# Changing a nanobody's interface with a DUF357 protein

The target is a DUF357 domain-containing protein from Methanoculleus.

Target sequence: MADRLHEKTTRYERMLSEAITAVETGPDRASLLSEAAEMVVAEARRGHLDGSLHLRNQEYAAALSLFSYGYGWLDAGVRAGLLRVTGRRDLFTV

Starting nanobody, numbered sequentially along the chain: EVQLVESGGGLVRAGGSLRLSCAASLRYFRLSAYTVGWFRQDPGKEREFVAAISANGRRTSYPDSVKGRFTISKDNARNAVYLQMNNLKPEDTAVYYCAVSVRNYISDGLANYWGQGTQVTVSS

Predicted complex (target, then binder):
């Protein structure tokens, strides 16, 4: 059980960091809602940052919660049309 | 706290080059997720912005004082950010710090975490 939580948490860290680098606010969409799109990405990065600090302290459940939080922001941003996927479309099943 | 570690500083003659590196000490901390910047500071002075690179690496920014001489770059495979400093001048002498931001830009007021700094000294 603990090994599976650790594995899931480190996997979600990697998925979130890769997803963050695979989106853009894009000039085409960002010109209309640029601040909202930037805030969405900033919240995803905050989830990754805070989750990574918990992961350092071996607080896996807290870290996983924050990585999932960050991922939720990116998914919402893509679904709402605020973010454009520029790669790794496998991370975004929309 | 996240620990950012700068390296590559030292003593160099005017006209010379140095390459600074910024790496995270935590295995799971990916610099590719953040805006990364370089700043420099002389004792008793305010920190001066030197360079920034966006999370995806597509946008870079420099003040006029270093533009054309300094280049920031990112190596995601090595989880590192670099500052290539060419044609160094005595006025480039400072402690150089790397920093990260969750925003799409960085300033000394917006940085979330800072490194401990590396000394660069440029002699005449």
């Amino acid at each position: 059980m603990a090994d599976r939580l650790h594995e899931k948490t480190t996997r979600y860290e990697r998925m979130l960091s890769e997803a963050i680098t695979a989106v853009e606010t894009g000039p085409d969409r960002a010109s209309l809602l640029s601040e909202a799109a930037e805030m969405v990405v900033a919240e995803a990065r905050r989830g990754h940052l805070d989750g990574s600090l918990h992961l350092r302290n071996q607080e896996y459940a807290a870290a996983l919660s924050l990585f999932s939080y960050g991922y939720g922001w990116l998914d919402a941003g893509v679904r709402a049309g605020l973010l454009r996927v520029t790669g790794r479309r496998d991370l975004f099943t929309v | 706290e996240v620990q950012l570690v700068e390296s590559g500083g030292g003593l160099v003659r005017a006209g010379g080059s140095l390459r600074l590196s910024c790496a995270a000490s935590l295995r799971y901390f990916r610099l590719s997720a953040y805006t990364v910047g370089w700043f420099r500071q002389d004792p008793g002075k305010e920190r001066e912005f030197v360079a920034a690179i966006s999370a995806n690496g597509r946008r870079t920014s420099y003040p006029d004082s270093v533009k054309g001489r300094f280049t920031i770059s990112k190596d995601n495979a090595r989880n590192a950010v670099y500052l290539q400093m060419n044609n160094l001048k005595p006025e480039d002498t400072a402690v150089y710090y790397c920093a990260v931001s969750v925003r799409n830009y960085i300033s000394d007021g917006l940085a979330n975490y800072w490194g401990q700094g590396t000394q660069v000294t440029v002699s005449s």

All structures and all gains or losses in binding described here are computed, and none has been checked by measurement.

## The CDR1 loop

What does A33Q, in the binder's CDR1, do to the starting design?

Prediction: The mutant performs about the same in silico and is not kept. Alanine offers only a backbone hydrogen bond to target R45. Glutamine retains it and adds bonds to target S17 and H48, but binder Y34 stops resting against H48, which may offset the gain.

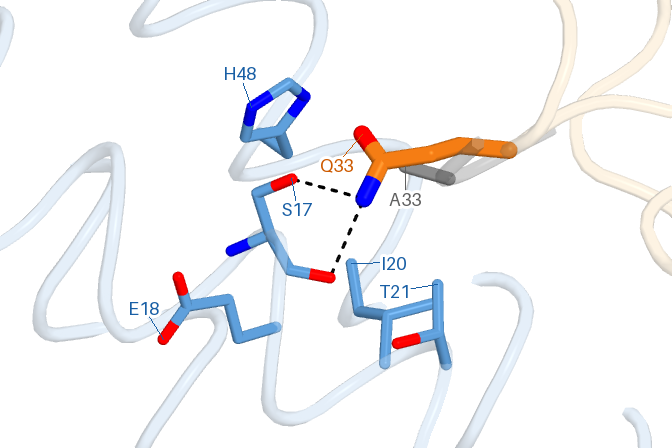
A33Q near target S17 and H48, with the old side chain gray, the new one orange and target residues blue. In every panel, a dashed line is a polar contact in that particular model; the discussion ignores those that don't recur across predictions.

How does the binder respond to Y28I+Y34K, both in CDR1?

Prediction: It becomes a poorer predicted binder. Y28 lay against target T10, E13 and L55, while Y34 touched R45, H48 and L49 and hydrogen-bonded to the last two. The mutant cannot be placed reliably on the target, and the effects of its two changes cannot be separated.

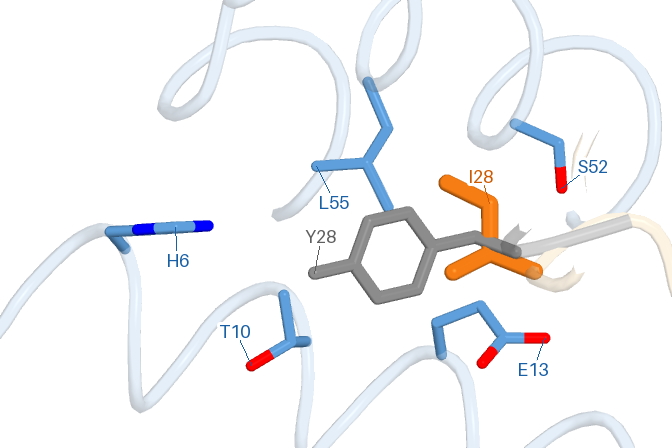
Y28I, laid onto the earlier pose, near target T10, E13 and L55.

What about Y34V alone?

Prediction: This mutant underperforms the starting design in silico. Its position on the target is uncertain. Valine is hydrophobic, but it is short and has no hydroxyl, so it probably cannot replace tyrosine's broad contact and hydrogen bonding around target H48 and L49.

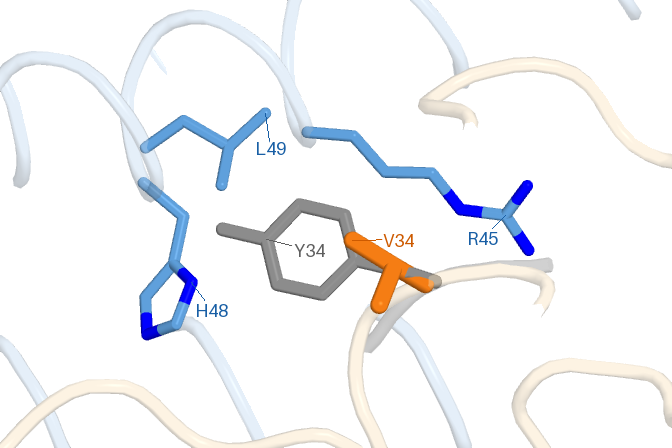
Y34V near target R45, H48 and L49.

What happens when Y28L+F29L replaces two CDR1 rings with leucine?

Prediction: Computed binding is about level, and the starting design stays. L28 keeps target L55 but gives up T10 and E13, and L29 touches target L49 as phenylalanine did. Binder N112 loses its contact with L49. Neither ring appears essential in this setting.

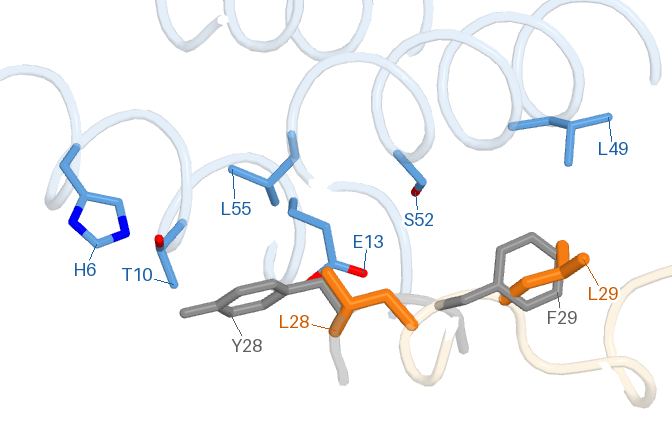
Y28L+F29L near target T10, E13, L49 and L55.

## CDR3 and the face around target L49

How does Y113W, in CDR3, compare?

Prediction: It is a far better predicted binder and becomes the best design so far. Tryptophan meets the same target leucines as tyrosine, L49 and L53, and its larger ring probably covers their nonpolar surface more fully. Binder Y34 also gains a hydrogen bond to the backbone of target R45.

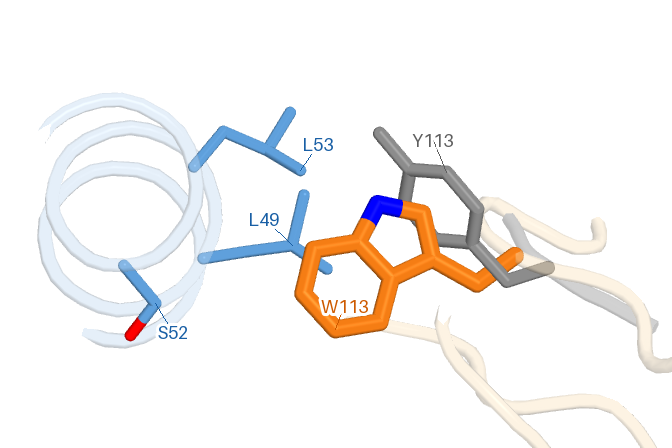
Y113W beside target L49 and L53.

With W113 carried forward, what comes of the CDR3 pair V102T+W113F?

Prediction: The mutant underperforms by a wide margin in silico. Threonine keeps valine's backbone bond and contact with target R45 but loses R46. Phenylalanine still reaches target L49 and L53, with a smaller ring. In the binder's framework, E1 loses a salt bridge to target R56 and Q3 leaves L53. Either change could be responsible.

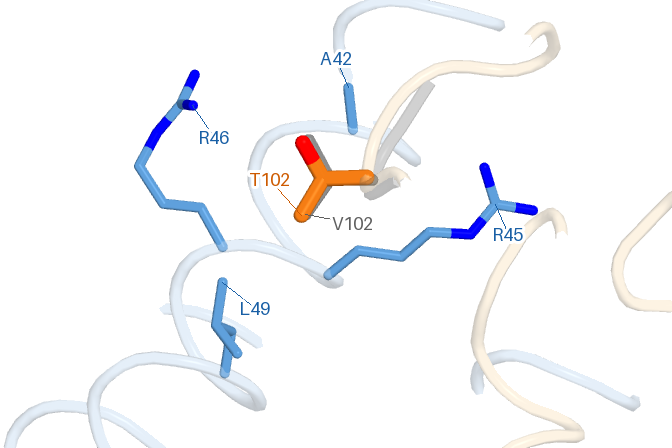
V102T near target R45, R46 and L49.

How does arginine fare in CDR1, as Y34R?

Prediction: It makes a much poorer predicted binder than the best design so far. Tyrosine hydrogen-bonded to target H48 and the backbones of R45 and L49, whereas the mutant finds no dependable placement. Loss of the ring is a likely cause, and a positive charge beside target R45 may add to it.

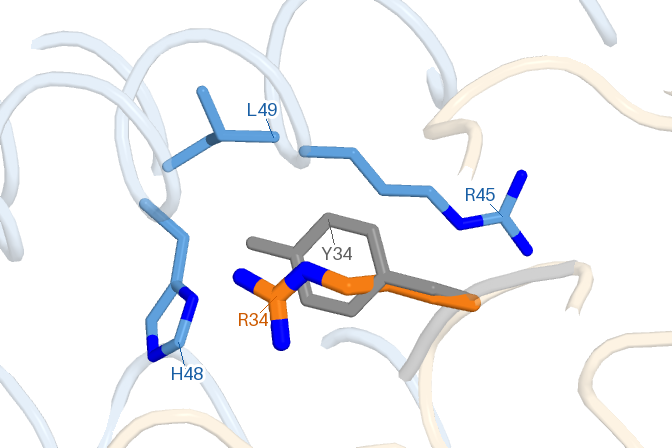
Y34R, laid onto the earlier pose, near target R45, H48 and L49.

What follows from F29L+W113Y, spanning CDR1 and CDR3?

Prediction: This mutant falls far below the best design so far in silico. F29 lay against target H48, while L29 only grazes L49. Y113 still meets target L49 and L53. The binder loses salt bridges from E1 to target R56 and from R58 to target E24, and its R30 nears the like-charged target R14. Undoing the earlier tryptophan gain plausibly explains much of the drop.

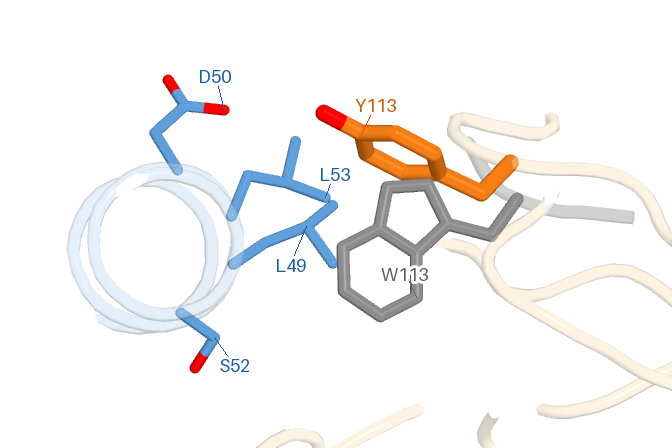
W113Y near target L49, S52 and L53.

## The flanks near target E13, S17 and E38

What is the effect of S32P+N104D, in CDR1 and CDR3?

Prediction: The result is a far poorer predicted binder. S32 brushed target T21, and proline makes no lasting contact. D104 stays against target E38, hydrogen-bonding through its backbone. Binder A33 loses its backbone bond to target R45, and the E1 salt bridge and Q3 contact go too. Proline may distort CDR1, though it is not tested alone.

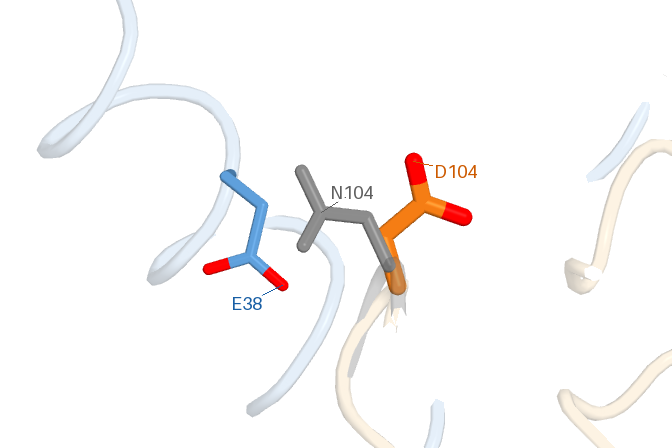
N104D beside target E38.

Where does Y28H leave the CDR1 edge of the interface?

Prediction: The mutant outperforms the best design so far in silico and takes its place. Tyrosine rested on target T10, E13 and L55, while the smaller histidine only skims E13. The contacts do not explain this gain.

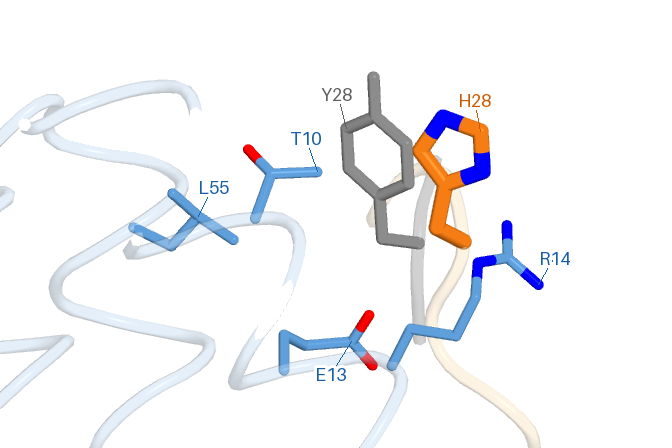
Y28H near target T10, E13 and L55.

With H28 and W113 in place, how does Y34I+R58S perform?

Prediction: It underperforms severely in silico. The changes remove the CDR1 tyrosine's hydrogen bonds to target R45, H48 and L49, along with the salt bridge from R58, in CDR2, to target E24. No reliable complex emerges. The earlier single changes at position 34 suggest that losing tyrosine could be enough.

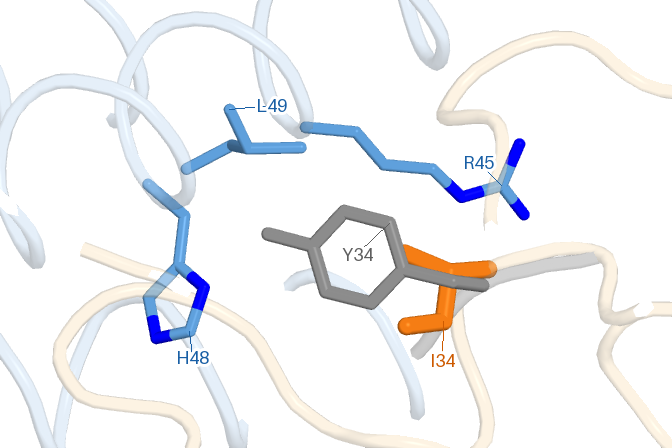
Y34I, laid onto the earlier pose, near target R45, H48 and L49.

What does A33L+N104D bring to CDR1 and CDR3?

Prediction: This is a better predicted binder, and both changes join the best design so far. Leucine keeps alanine's backbone bond to target R45 and extends to S17, I20 and H48. D104 stays against target E38 and gains a backbone bond to it, although their like charges sit close. Binder F29 and V102 pick up target L49. Added hydrophobic contact is a plausible cause, but neither change is tested alone.

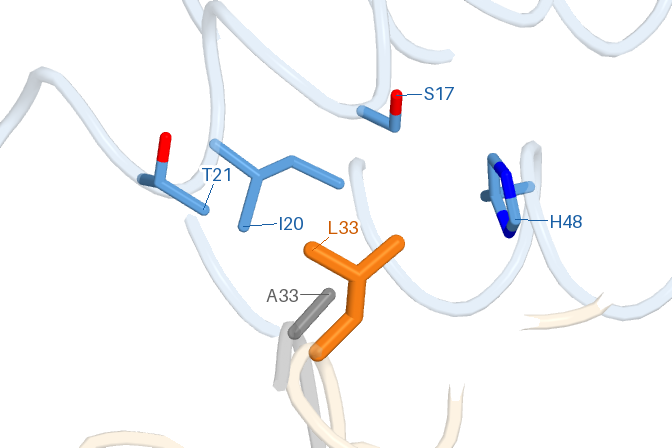
A33L near target S17, I20 and H48.

How do the same two loops take L33D+R103W?

Prediction: The mutant is a much poorer predicted binder, with no trustworthy placement. Aspartate puts a charge where leucine met target S17, I20 and H48. Tryptophan replaces an arginine that lay along target E38 and M39 and formed a salt bridge with E38. Either could be costly.

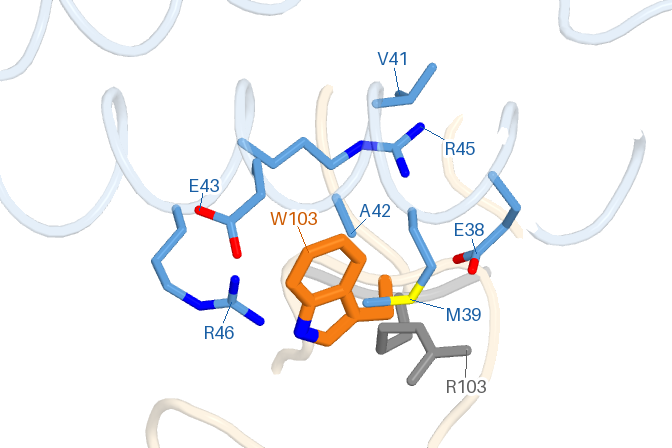
R103W, laid onto the earlier pose, near target E38 and M39.

## The target helix from R45 to R56

What happens with L26E, in CDR1 beside target R56?

Prediction: It underperforms the best design so far in silico. Leucine touched both target S52 and R56. Glutamate keeps only R56 and forms no salt bridge with it, so it seems to give up nonpolar contact without gaining a charge partner.

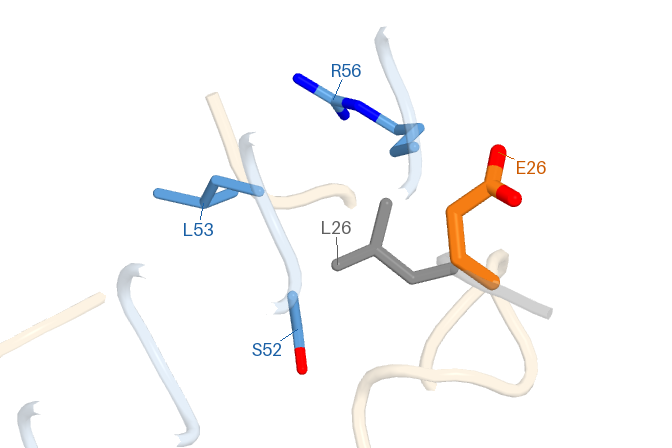
L26E near target S52 and R56.

And L26M at the same position?

Prediction: Modelled binding is essentially unchanged, and leucine stays. Methionine touches target S52 and R56 just as leucine does, which suggests that either nonpolar side chain can serve here.

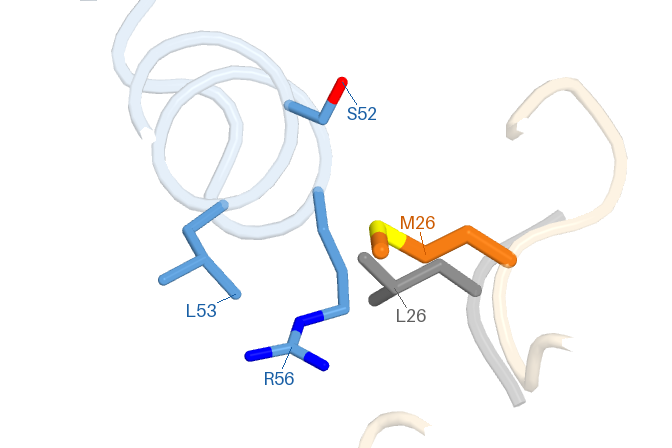
L26M near target S52 and R56.

How does Y34R behave now that the binder carries H28, L33 and D104?

Prediction: Again it is a far poorer predicted binder. The mutant has no settled position on the target. The changes around it apparently cannot replace the tyrosine's contacts with target R45 and L49 or its hydrogen bonds to H48 and L49.

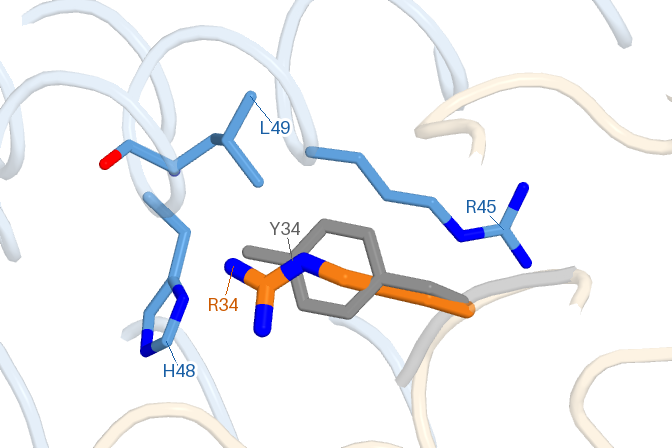
Y34R, laid onto the earlier pose, beside target R45, H48 and L49.

What does the CDR1 pair L26H+L33E do?

Prediction: This mutant trails the best design so far by a long way in silico, and its placement is unclear. Polar side chains replace the leucine at target S52 and R56 and the one at S17, I20 and H48. Since neutral glutamine was tolerated at position 33 in the starting design, glutamate's charge may matter, but histidine could contribute too.

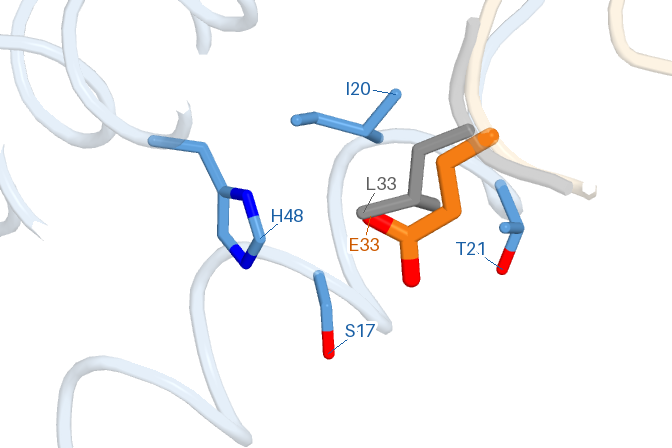
L33E, laid onto the earlier pose, near target S17, I20 and H48.

How does Y34D+R103M, in CDR1 and CDR3, turn out?

Prediction: It is a much poorer predicted binder, for which no convincing complex is found. Aspartate lacks the ring that lay against target R45 and L49. Methionine is long like arginine but cannot form its salt bridge with target E38. The cost cannot be divided between them.

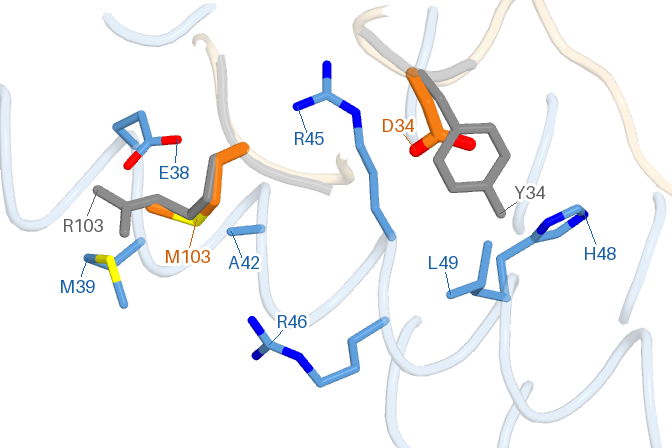
Y34D+R103M, laid onto the earlier pose, near target E38, R45, H48 and L49.

What does N112E do in CDR3, near target R46?

Prediction: It performs on a par with the best design so far in silico and is not kept. Glutamate retains asparagine's contact with target L49 and adds a salt bridge to R46. Meanwhile binder E1 loses its salt bridge to target R56 and V102 loses L49, so the effects may cancel.

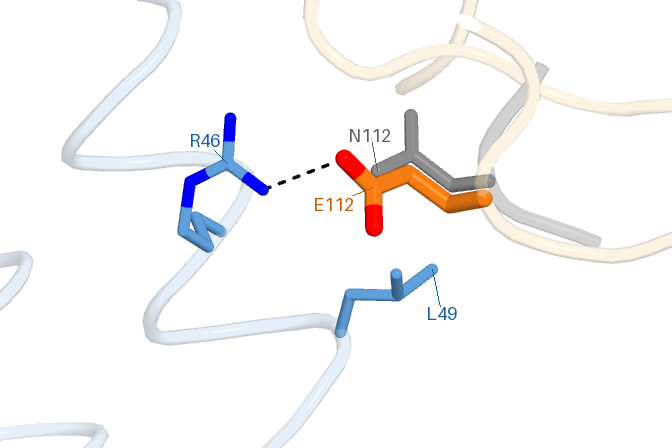
N112E near target R46 and L49.

## What the target wants from a binder

The best design overall carries Y28H+A33L+N104D+Y113W. It is a far better predicted binder than the start, and its interface is modelled with confidence.

Its sequence: EVQLVESGGGLVRAGGSLRLSCAASLRHFRLSLYTVGWFRQDPGKEREFVAAISANGRRTSYPDSVKGRFTISKDNARNAVYLQMNNLKPEDTAVYYCAVSVRDYISDGLANWWGQGTQVTVSS

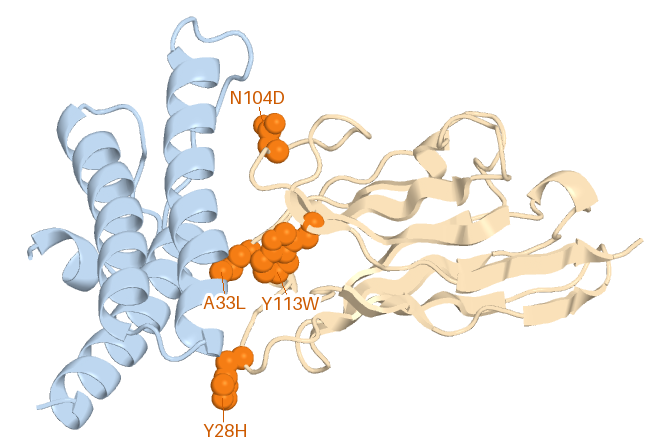
The whole final complex, with the target pale blue, the binder pale orange and side chains that differ from the start as orange spheres.

The predictions favor a binder that covers the target's helical face from R45 to R56, especially L49 and L53. Tryptophan is preferred at binder position 113, over those two leucines. Tyrosine is preferred at 34, where it combines ring contact with hydrogen bonds to target H48 and L49. Every mutant that replaces it does worse.

Around this core, the predictions favor leucine or methionine at binder position 26 and histidine at 28. The best design also has F29 and V102 against target L49, L33 reaching target I20, and R103 paired with target E38 next to D104. Evidence for these comes only from combined changes.

The predictions argue against smaller rings at binder position 113 and glutamate at 26 and, less certainly, against acidic residues at 33, proline at 32 and loss of R103. Added polar contacts, as with A33Q and N112E, bring no computed gain when other contacts are lost along the way.